# Redesigning a nanobody against a DUF6916 protein

The target is a DUF6916 domain-containing protein from Nitrospirillum amazonense.

Target sequence: MLGELKAEHFLPLIDQDFTVTYPDYQETLKLYEIEHGKKSVAPGRFRDPFSLFFNGSDPERVLNQQIHPVTHPTLGTLEIFLVPLGRNENGTFYYQAVFS

Starting nanobody, numbered sequentially: DVQLVESGGGLVQPGGSLRLSCAASGRTSSAYADGWFRQAPGKEREFVVAILPNGFKVDAVSLEGRFTISRDNAKNTVYLQINSLRPEDTAVYYCASEYNAPGGFFRSSSAMDYWGQGTLVTVSS

Predicted structure:
């Protein structure tokens, strides 16, 4: 399932909220950018790499660099590896998800 | 069991610099987010800076980058470099650690699993 997703599956979801949920914590991630990778490492049927960029909503917590359960109403729950990249001016954090 | 011991506090002049150390024991450093908090007289304890298990660093926006955290995993020691010291930086500084939880690191003092005893930094002319 996750390996079949392409950048165009996320295009209509720009500016929409995704949710990361744990028993006692929830973070809202807003998809703000999609970036295509420029290199295909294998010919044939492999997916071209791409990245999603998310803005978090909580200035008091940063998500660890790990796989997180990320939910969207259209896509359900996906196990997405998130990399914290930095902090926005308003104190919230932004993240990258790499699909390769 | 995890223990944290701060050192390096003292009296410094405005504009000066100071490096605090936090010796950790009873743990594997790569499993913890480590951070520094401070408490000025009459104020609540506040977040200063942290370093996550993967090395990602977080600071309080209001501190303008004057506080830098680093970690030496071989020595199980966490450092806080304080530059361009101001009188308002006078506080007791605490080293704190949070075991890597599934969701991530909280910048709240209530989320910390372990605390040091604190070291006093006084900035005065």
């Amino acid at each position: 399932m996750l390996g079949e997703l392409k950048a165009e599956h996320f295009l209509p979801l720009i500016d929409q909220d995704f949710t990361v949920t744990y028993p006692d914590y929830q973070e809202t991630l807003k998809l703000y950018e999609i970036e295509h990778g420029k290199k295909s490492v294998a010919p044939g049927r492999f997916r071209d790499p791409f990245s999603l960029f998310f803005n978090g909503s909580d200035p008091e917590r940063v998500l660890n660099q790990q796989i997180h359960p990320v939910t969207h109403p259209t896509l359900g729950t996906l196990e997405i590896f998130l990399v914290p990249l930095g902090r926005n001016e308003n104190g919230t954090f932004y993240y990258q998800a790499v699909f390769s | 069991d995890v223990q944290l011991v701060e050192s390096g506090g003292g009296l410094v002049q405005p504009g000066g610099s100071l490096r605090l150390s936090c010796a950790a024991s009873g743990r594997t450093s790569s499993a913890y987010a480590d951070g520094w908090f401070r408490q000025a007289p009459g104020k609540e304890r506040e977040f200063v800076v942290a370093i996550l298990p993967n090395g990602f660093k977080v600071d309080a926006v209001s501190l303008e980058g004057r506080f830098t955290i680093s970690r030496d995993n071989a020595k199980n020691t966490v450092y806080l470099q304080i530059n361009s010291l101001r009188p308002e930086d006078t506080a007791v500084y605490y080293c704190a650690s949070e075991y890597n939880a599934p969701g991530g690191f909280f910048r709240s003092s209530s989320a910390m699993d372990y605390w040091g005893q604190g070291t006093l930094v006084t900035v005065s002319s």

All structures and effects on binding described here are computed, not measured.

## Mutant 1

Problem: The parent, meaning the best design so far, is the starting nanobody. Its L52 rests on target V62, A101 makes a backbone hydrogen bond to target N64, G103 only grazes the surface, and F106 lies against target Y25 and R61. What does L52->A + A101->V + G103->F + F106->M do?

Solution: It is predicted to be harmful. No reliable pose emerges, so no single mutation can be blamed, and the parent stays.

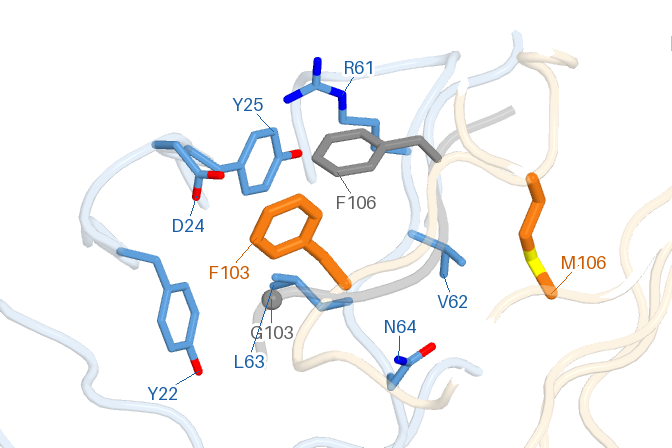
G103->F and F106->M near target Y22, Y25 and R61, with old side chains gray, new ones orange and target residues blue. These views use one predicted model apiece and draw its polar contacts as dashes; the discussion ignores those that don't recur across predictions.

## Mutant 2

Problem: The parent's N100 hydrogen-bonds to target N64. How does L52->H + N100->S + G103->I + F106->W fare?

Solution: It scores below the parent, with no convincing placement. Histidine may suit the greasy target V62 less than leucine does, but the four effects cannot be separated.

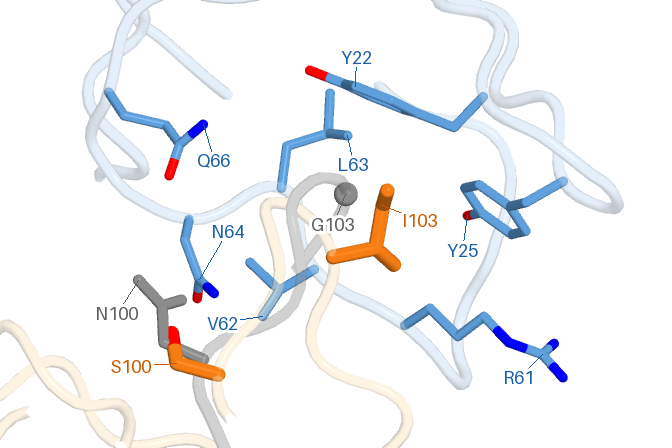
G103->I and N100->S near target Y22, L63 and N64.

## Mutant 3

Problem: Binder F56 covers target V62, P84, L85, G86 and F93, while R107 forms a salt bridge with target E60. What follows from F56->V + N100->T + F106->P + R107->K?

Solution: The predicted effect is negative, and the pose is uncertain. Lysine keeps the charge, but shrinking two aromatic residues plausibly costs packing.

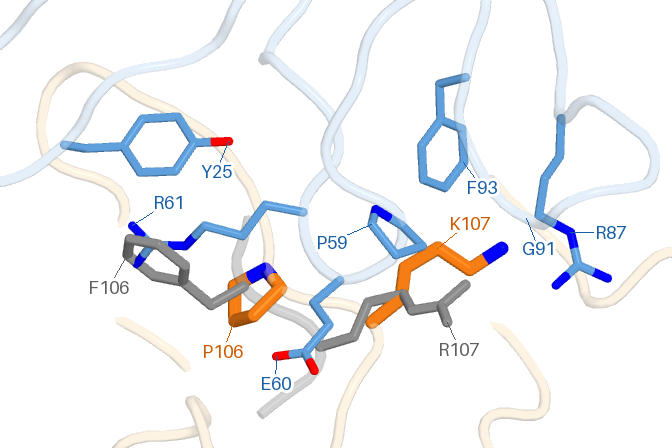
R107->K and F106->P near target E60, R61 and R87.

## Mutant 4

Problem: The parent's N54 hydrogen-bonds to target Q65, close to the patch that F56 covers. What is the effect of N54->I + F56->T + G103->W + F106->Y?

Solution: It is predicted to be harmless, about level with the parent, which stays. W103 packs against target Y22, Y25, R61 and L63, and I54 against Q65 and P84. However, T56 and Y106 make little contact, and binder D59 loses its salt bridge to target R87. Gains and losses seem to cancel.

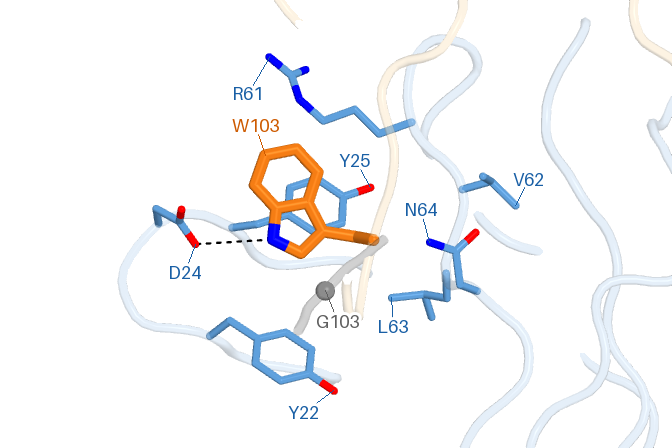
G103->W near target Y22, Y25, R61 and L63.

## Mutant 5

Problem: Binder N100 bonds to target N64, and G103 skims Y22 and L63. What does N100->D + G103->S do?

Solution: It underperforms in silico and finds no dependable pose. Adding polar character beside a partly hydrophobic surface may be unfavorable.

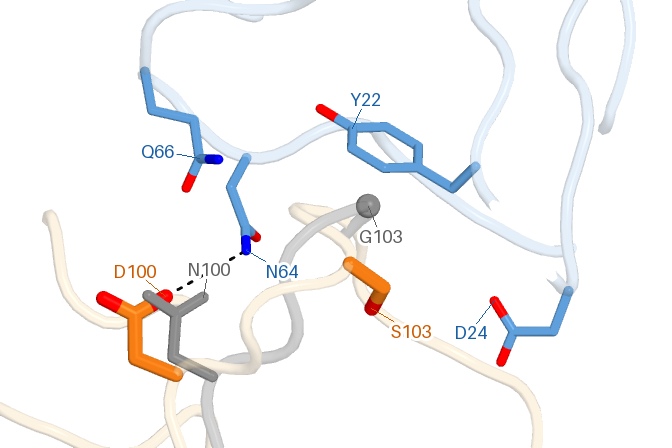
G103->S and N100->D near target Y22, D24 and N64.

## Mutant 6

Problem: Binder P102 packs against target Y22, and its backbone hydrogen-bonds to Y22 and Q66. How does P102->R compare?

Solution: The predicted effect is neutral, and proline stays. R102 makes a backbone hydrogen bond to target Y25 instead, while binder F106 leaves that tyrosine. Proline therefore appears replaceable here.

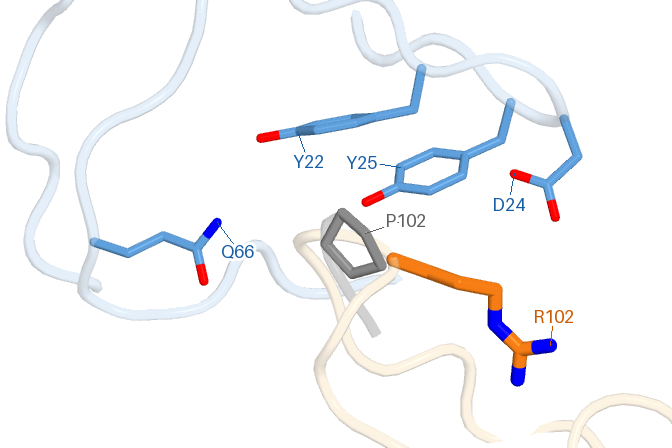
P102->R near target Y22, Y25 and Q66.

## Mutant 7

Problem: Binder L52 and V58 rest on target V62 and F93, respectively. What happens with L52->K + V58->F?

Solution: Binding is predicted to weaken, and the placement is unreliable. Burying lysine's charge against valine could be costly, or the new ring could crowd the interface.

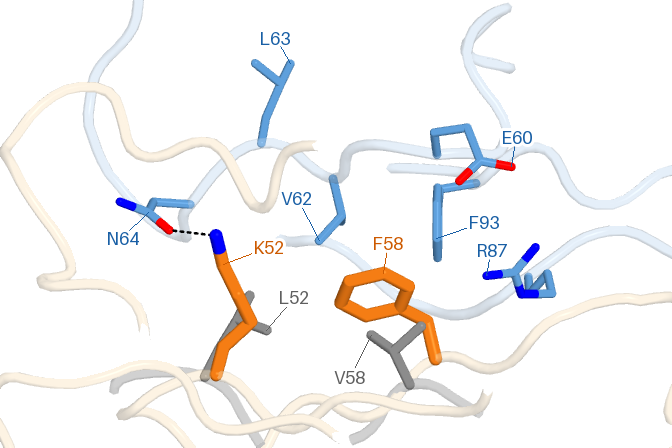
V58->F and L52->K near target V62, R87 and F93.

## Mutant 8

Problem: Binder F56 covers target V62, P84 to G86 and F93, whereas G104 only brushes V62 to N64. What does F56->M + G104->H do?

Solution: It scores above the parent and replaces it. M56 keeps the same contacts except V62. H104 packs against and hydrogen-bonds to target N64, and takes over binder F105's backbone bond with V62. Binder P102 gains a backbone bond with N64. Better anchoring of CDR3 may explain the gain, though neither mutation is tested alone.

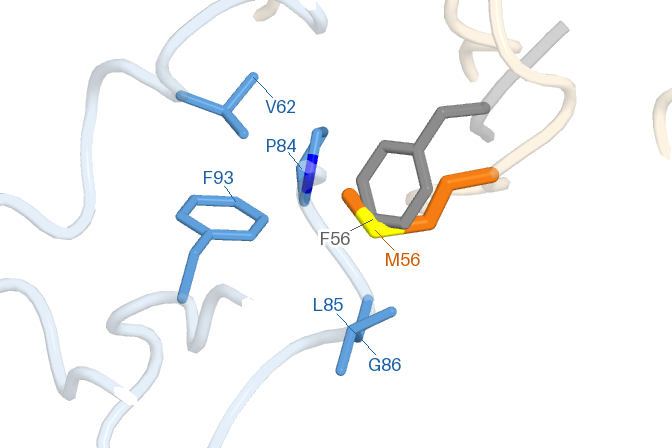
F56->M near target V62, P84, L85, G86 and F93.

## Mutant 9

Problem: In this parent, F106 contacts target E60, R61, V62 and F93. What is the effect of F106->W?

Solution: It is predicted to strengthen binding and is carried forward. W106 packs against target V62, R87 and F93, although binder V58 leaves F93. The broader ring probably covers this surface better, and arginine pairs well with aromatic faces. Mutant 2 also carries W106, so its company matters.

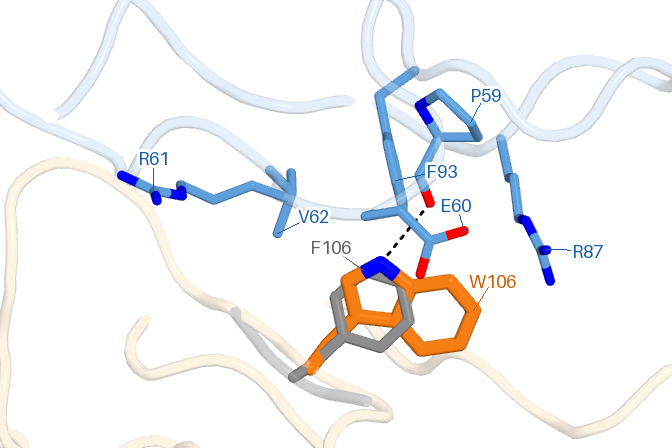
F106->W near target V62, R87 and F93.

## Mutant 10

Problem: Binder N54 bonds to target Q65 and the P84 backbone, M56 covers P84 to G86 and F93, N100 bonds to N64, and G103 makes scant contact. How does N54->T + M56->Y + N100->H + G103->W fare?

Solution: It scores far below the parent, without a trustworthy pose. Mutant 4 accommodates W103, so the cause may lie in the other mutations or in the altered loop around it.

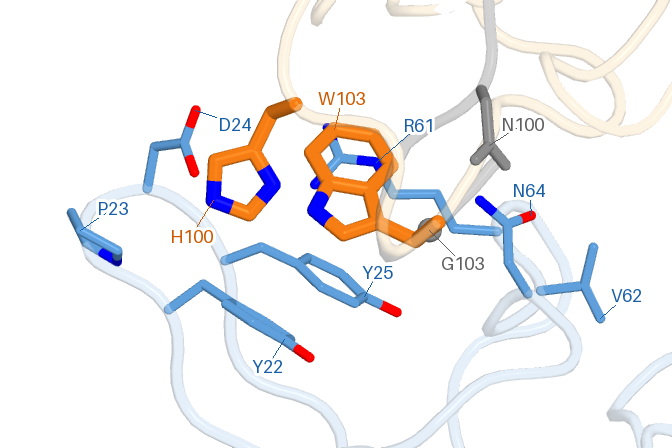
G103->W and N100->H near target Y22, Y25 and N64.

## Mutant 11

Problem: Binder N100 hydrogen-bonds to target N64, while G103 grazes Y25 and R61 to N64. What follows from N100->P + G103->I?

Solution: The pair is predicted to be helpful and enters the parent. I103 packs against target Y22, Y25 and R61, and W106 gains R61. P100 has no lasting contact, and binder H104 loses a hydrogen bond to N64. Hydrophobic packing may outweigh the lost bonds, with proline perhaps stiffening the loop. Given mutant 2, I103 is not sufficient in every setting.

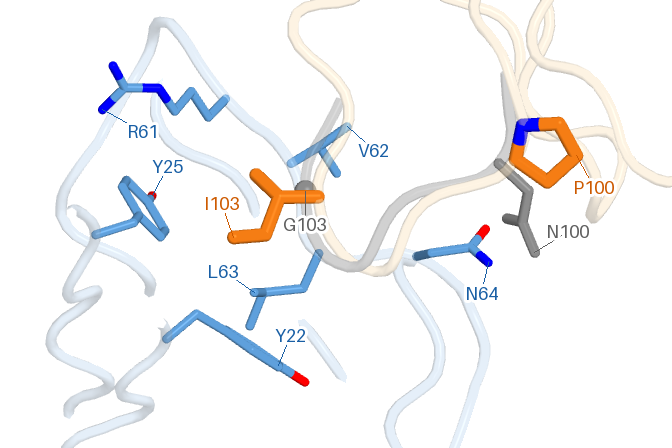
G103->I and N100->P near target Y22, Y25, R61 and N64.

## Mutant 12

Problem: Binder P53 scarcely reaches target N64. R107 forms a salt bridge with target E60 but sits near the like-charged R87. What does P53->N + R107->H do?

Solution: It underperforms the parent in silico. N53 hydrogen-bonds to target N64, and H107 bonds to and packs against E60. The new bonds may not repay the lost salt bridge or proline's rigidity.

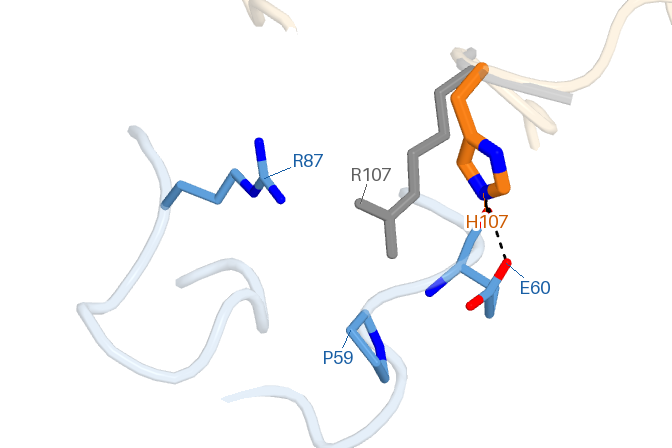
R107->H near target P59, E60 and R87.

## Mutant 13

Problem: Binder L52 contacts target V62 and P84, and V58 contacts R87. P102 and I103 both lean on target Y22. How does L52->F + V58->S + P102->G + I103->L compare?

Solution: The predicted effect is strongly negative, leaving no credible pose. Glycine may loosen CDR3 while the other mutations disturb several hydrophobic contacts at once.

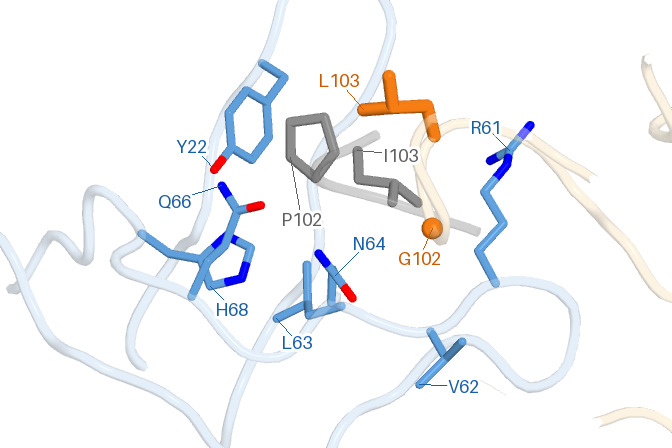
I103->L and P102->G, overlaid on the parent's pose, near target Y22, L63 and N64.

## Mutant 14

Problem: Binder L52 meets target V62 and P84, and I103 meets Y22, Y25 and R61. What happens with L52->Y + I103->M?

Solution: Binding is predicted to weaken sharply, and no firm placement emerges. Tyrosine may be too bulky at 52, or flexible methionine may fit less snugly than isoleucine.

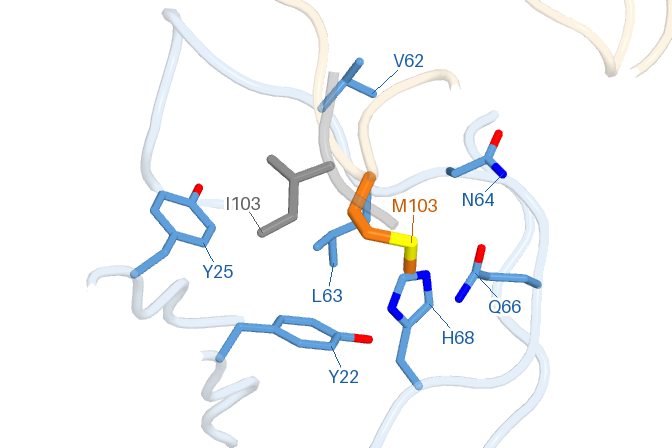
I103->M, overlaid on the parent's pose, near target Y22, Y25 and L63.

## Mutant 15

Problem: Binder W106 packs against target R61, V62, R87 and F93 and hydrogen-bonds to the E60 backbone. What is the effect of W106->R?

Solution: It is predicted to be very harmful. R106 keeps only the packing on target R61, placing two positive charges together. Binder L52 and P102 also lose packing, though D59 regains its salt bridge to target R87. Repulsion and lost aromatic coverage are the likely causes.

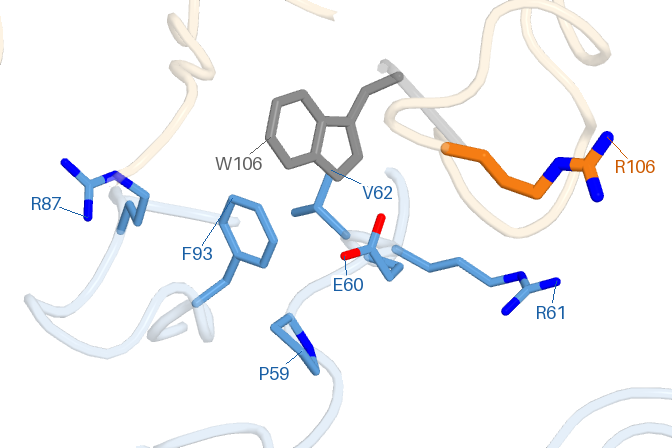
W106->R near target R61, V62, R87 and F93.

## Mutant 16

Problem: Binder W106 spans target R61, V62, R87 and F93, and R107 pairs with E60. What does W106->G + R107->Q do?

Solution: It scores below the parent. G106 has no persistent contact, while Q107 hydrogen-bonds to target R87 and the P59 backbone. The drop is smaller than with R106, suggesting that a misplaced charge costs more than an absent side chain, although Q107 may compensate.

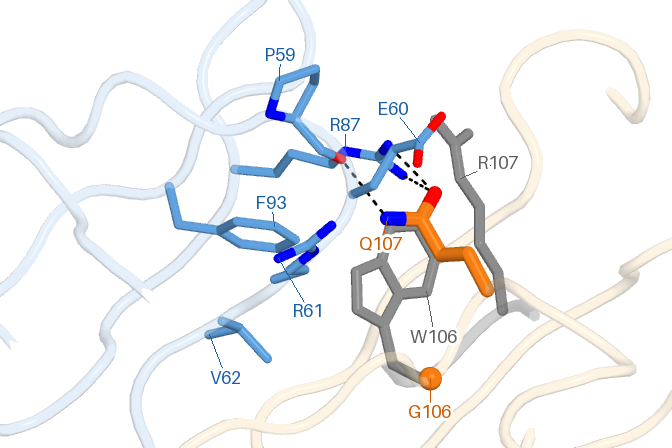
W106->G and R107->Q near target P59, E60, R61 and R87.

## Mutant 17

Problem: Binder L52 rests on target V62 and P84, N54 bonds to Q65, I103 packs against Y22 and Y25, and F105 against R61. How does L52->F + N54->D + I103->P + F105->G fare?

Solution: It underperforms badly in silico, with its pose unresolved. Proline and glycine together may distort CDR3 while removing packing, but the CDR2 mutations could also contribute.

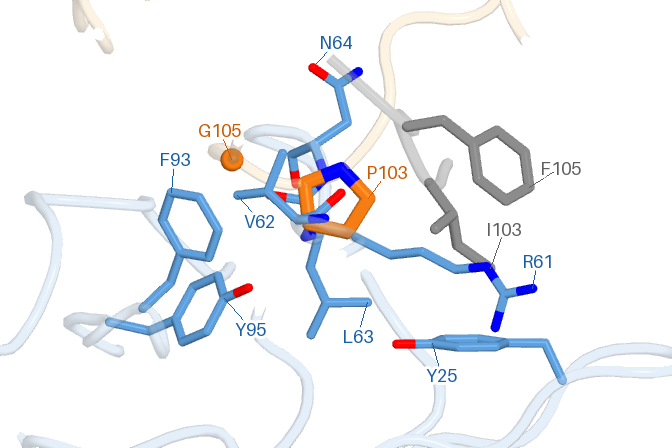
I103->P and F105->G, overlaid on the parent's pose, near target Y25, R61 and V62.

## Mutant 18

Problem: Binder L52 lies against target V62 and P84, and I103 against Y22, Y25 and R61. What follows from L52->R + I103->T?

Solution: The predicted effect is heavily negative, and no reliable complex forms. Both mutations bring polar groups into largely hydrophobic contacts, which probably disfavors their burial.

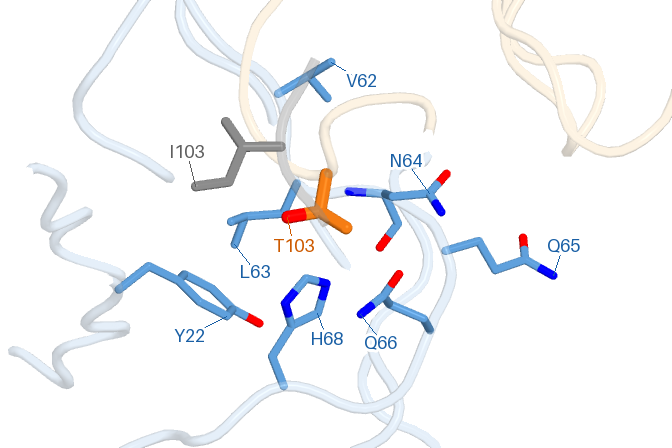
I103->T, overlaid on the parent's pose, near target Y22, V62 and L63.

## Mutant 19

Problem: Binder N54 bonds to target Q65 and the P84 backbone, M56 covers P84 to G86 and F93, E98 has no regular contact, and R107 sits between E60 and R87. What does N54->S + M56->F + E98->Q + R107->L do?

Solution: It outperforms the parent in silico and replaces it. The pose shifts, and binder L52 leaves target V62, which the restored F56 reaches. S54 packs against target Q65, and Q98 stays out of contact. L107 packs against target E60 and F93 and pairs backbones with E60. Added packing and relief of repulsion from R87 may outweigh the lost salt bridge, though no mutation is isolated.

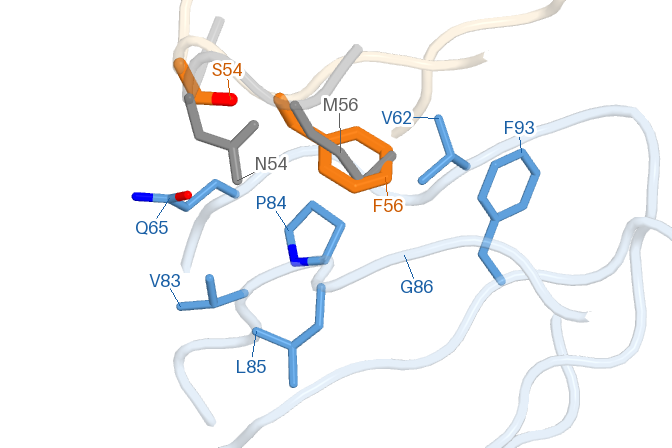
M56->F and N54->S near target V62, Q65, P84 and F93.

## What this target wants

Mutant 19 is the best design, scoring far above the start with a confidently predicted interface. It carries N54->S + E98->Q + N100->P + G103->I + G104->H + F106->W + R107->L.

Final sequence: DVQLVESGGGLVQPGGSLRLSCAASGRTSSAYADGWFRQAPGKEREFVVAILPSGFKVDAVSLEGRFTISRDNAKNTVYLQINSLRPEDTAVYYCASQYPAPIHFWLSSSAMDYWGQGTLVTVSS

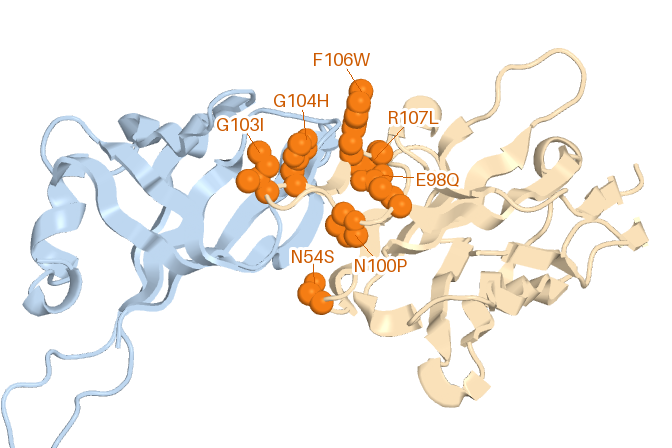
The final complex, with the target pale blue, the binder pale orange and side chains that differ from the start as orange spheres.

The predictions favor a CDR3 that pairs backbones with target E60, V62 and N64, here through binder L107, F105 and I103. Its side chains supply packing: isoleucine at 103 against target Y22 and Y25, histidine at 104 against R61, phenylalanine at 105 against V62, and leucine at 107 against E60 and F93. Tryptophan at 106, finally beside target E60 and R61, is the only gain shown by a single mutation.

In CDR2, they favor a large hydrophobic residue at 56, phenylalanine or methionine, over target P84 to G86 and F93. Binder V58, D59 and framework V61 gather around target R87. The side-chain hydrogen bonds at binder 54 and 100 and the salt bridge at 107 appear dispensable.

The predictions disfavor a positive charge or a missing side chain at binder 106. They also argue for keeping L52 and, once installed, I103: every mutant replacing either lacks a reliable pose, although always with other mutations present.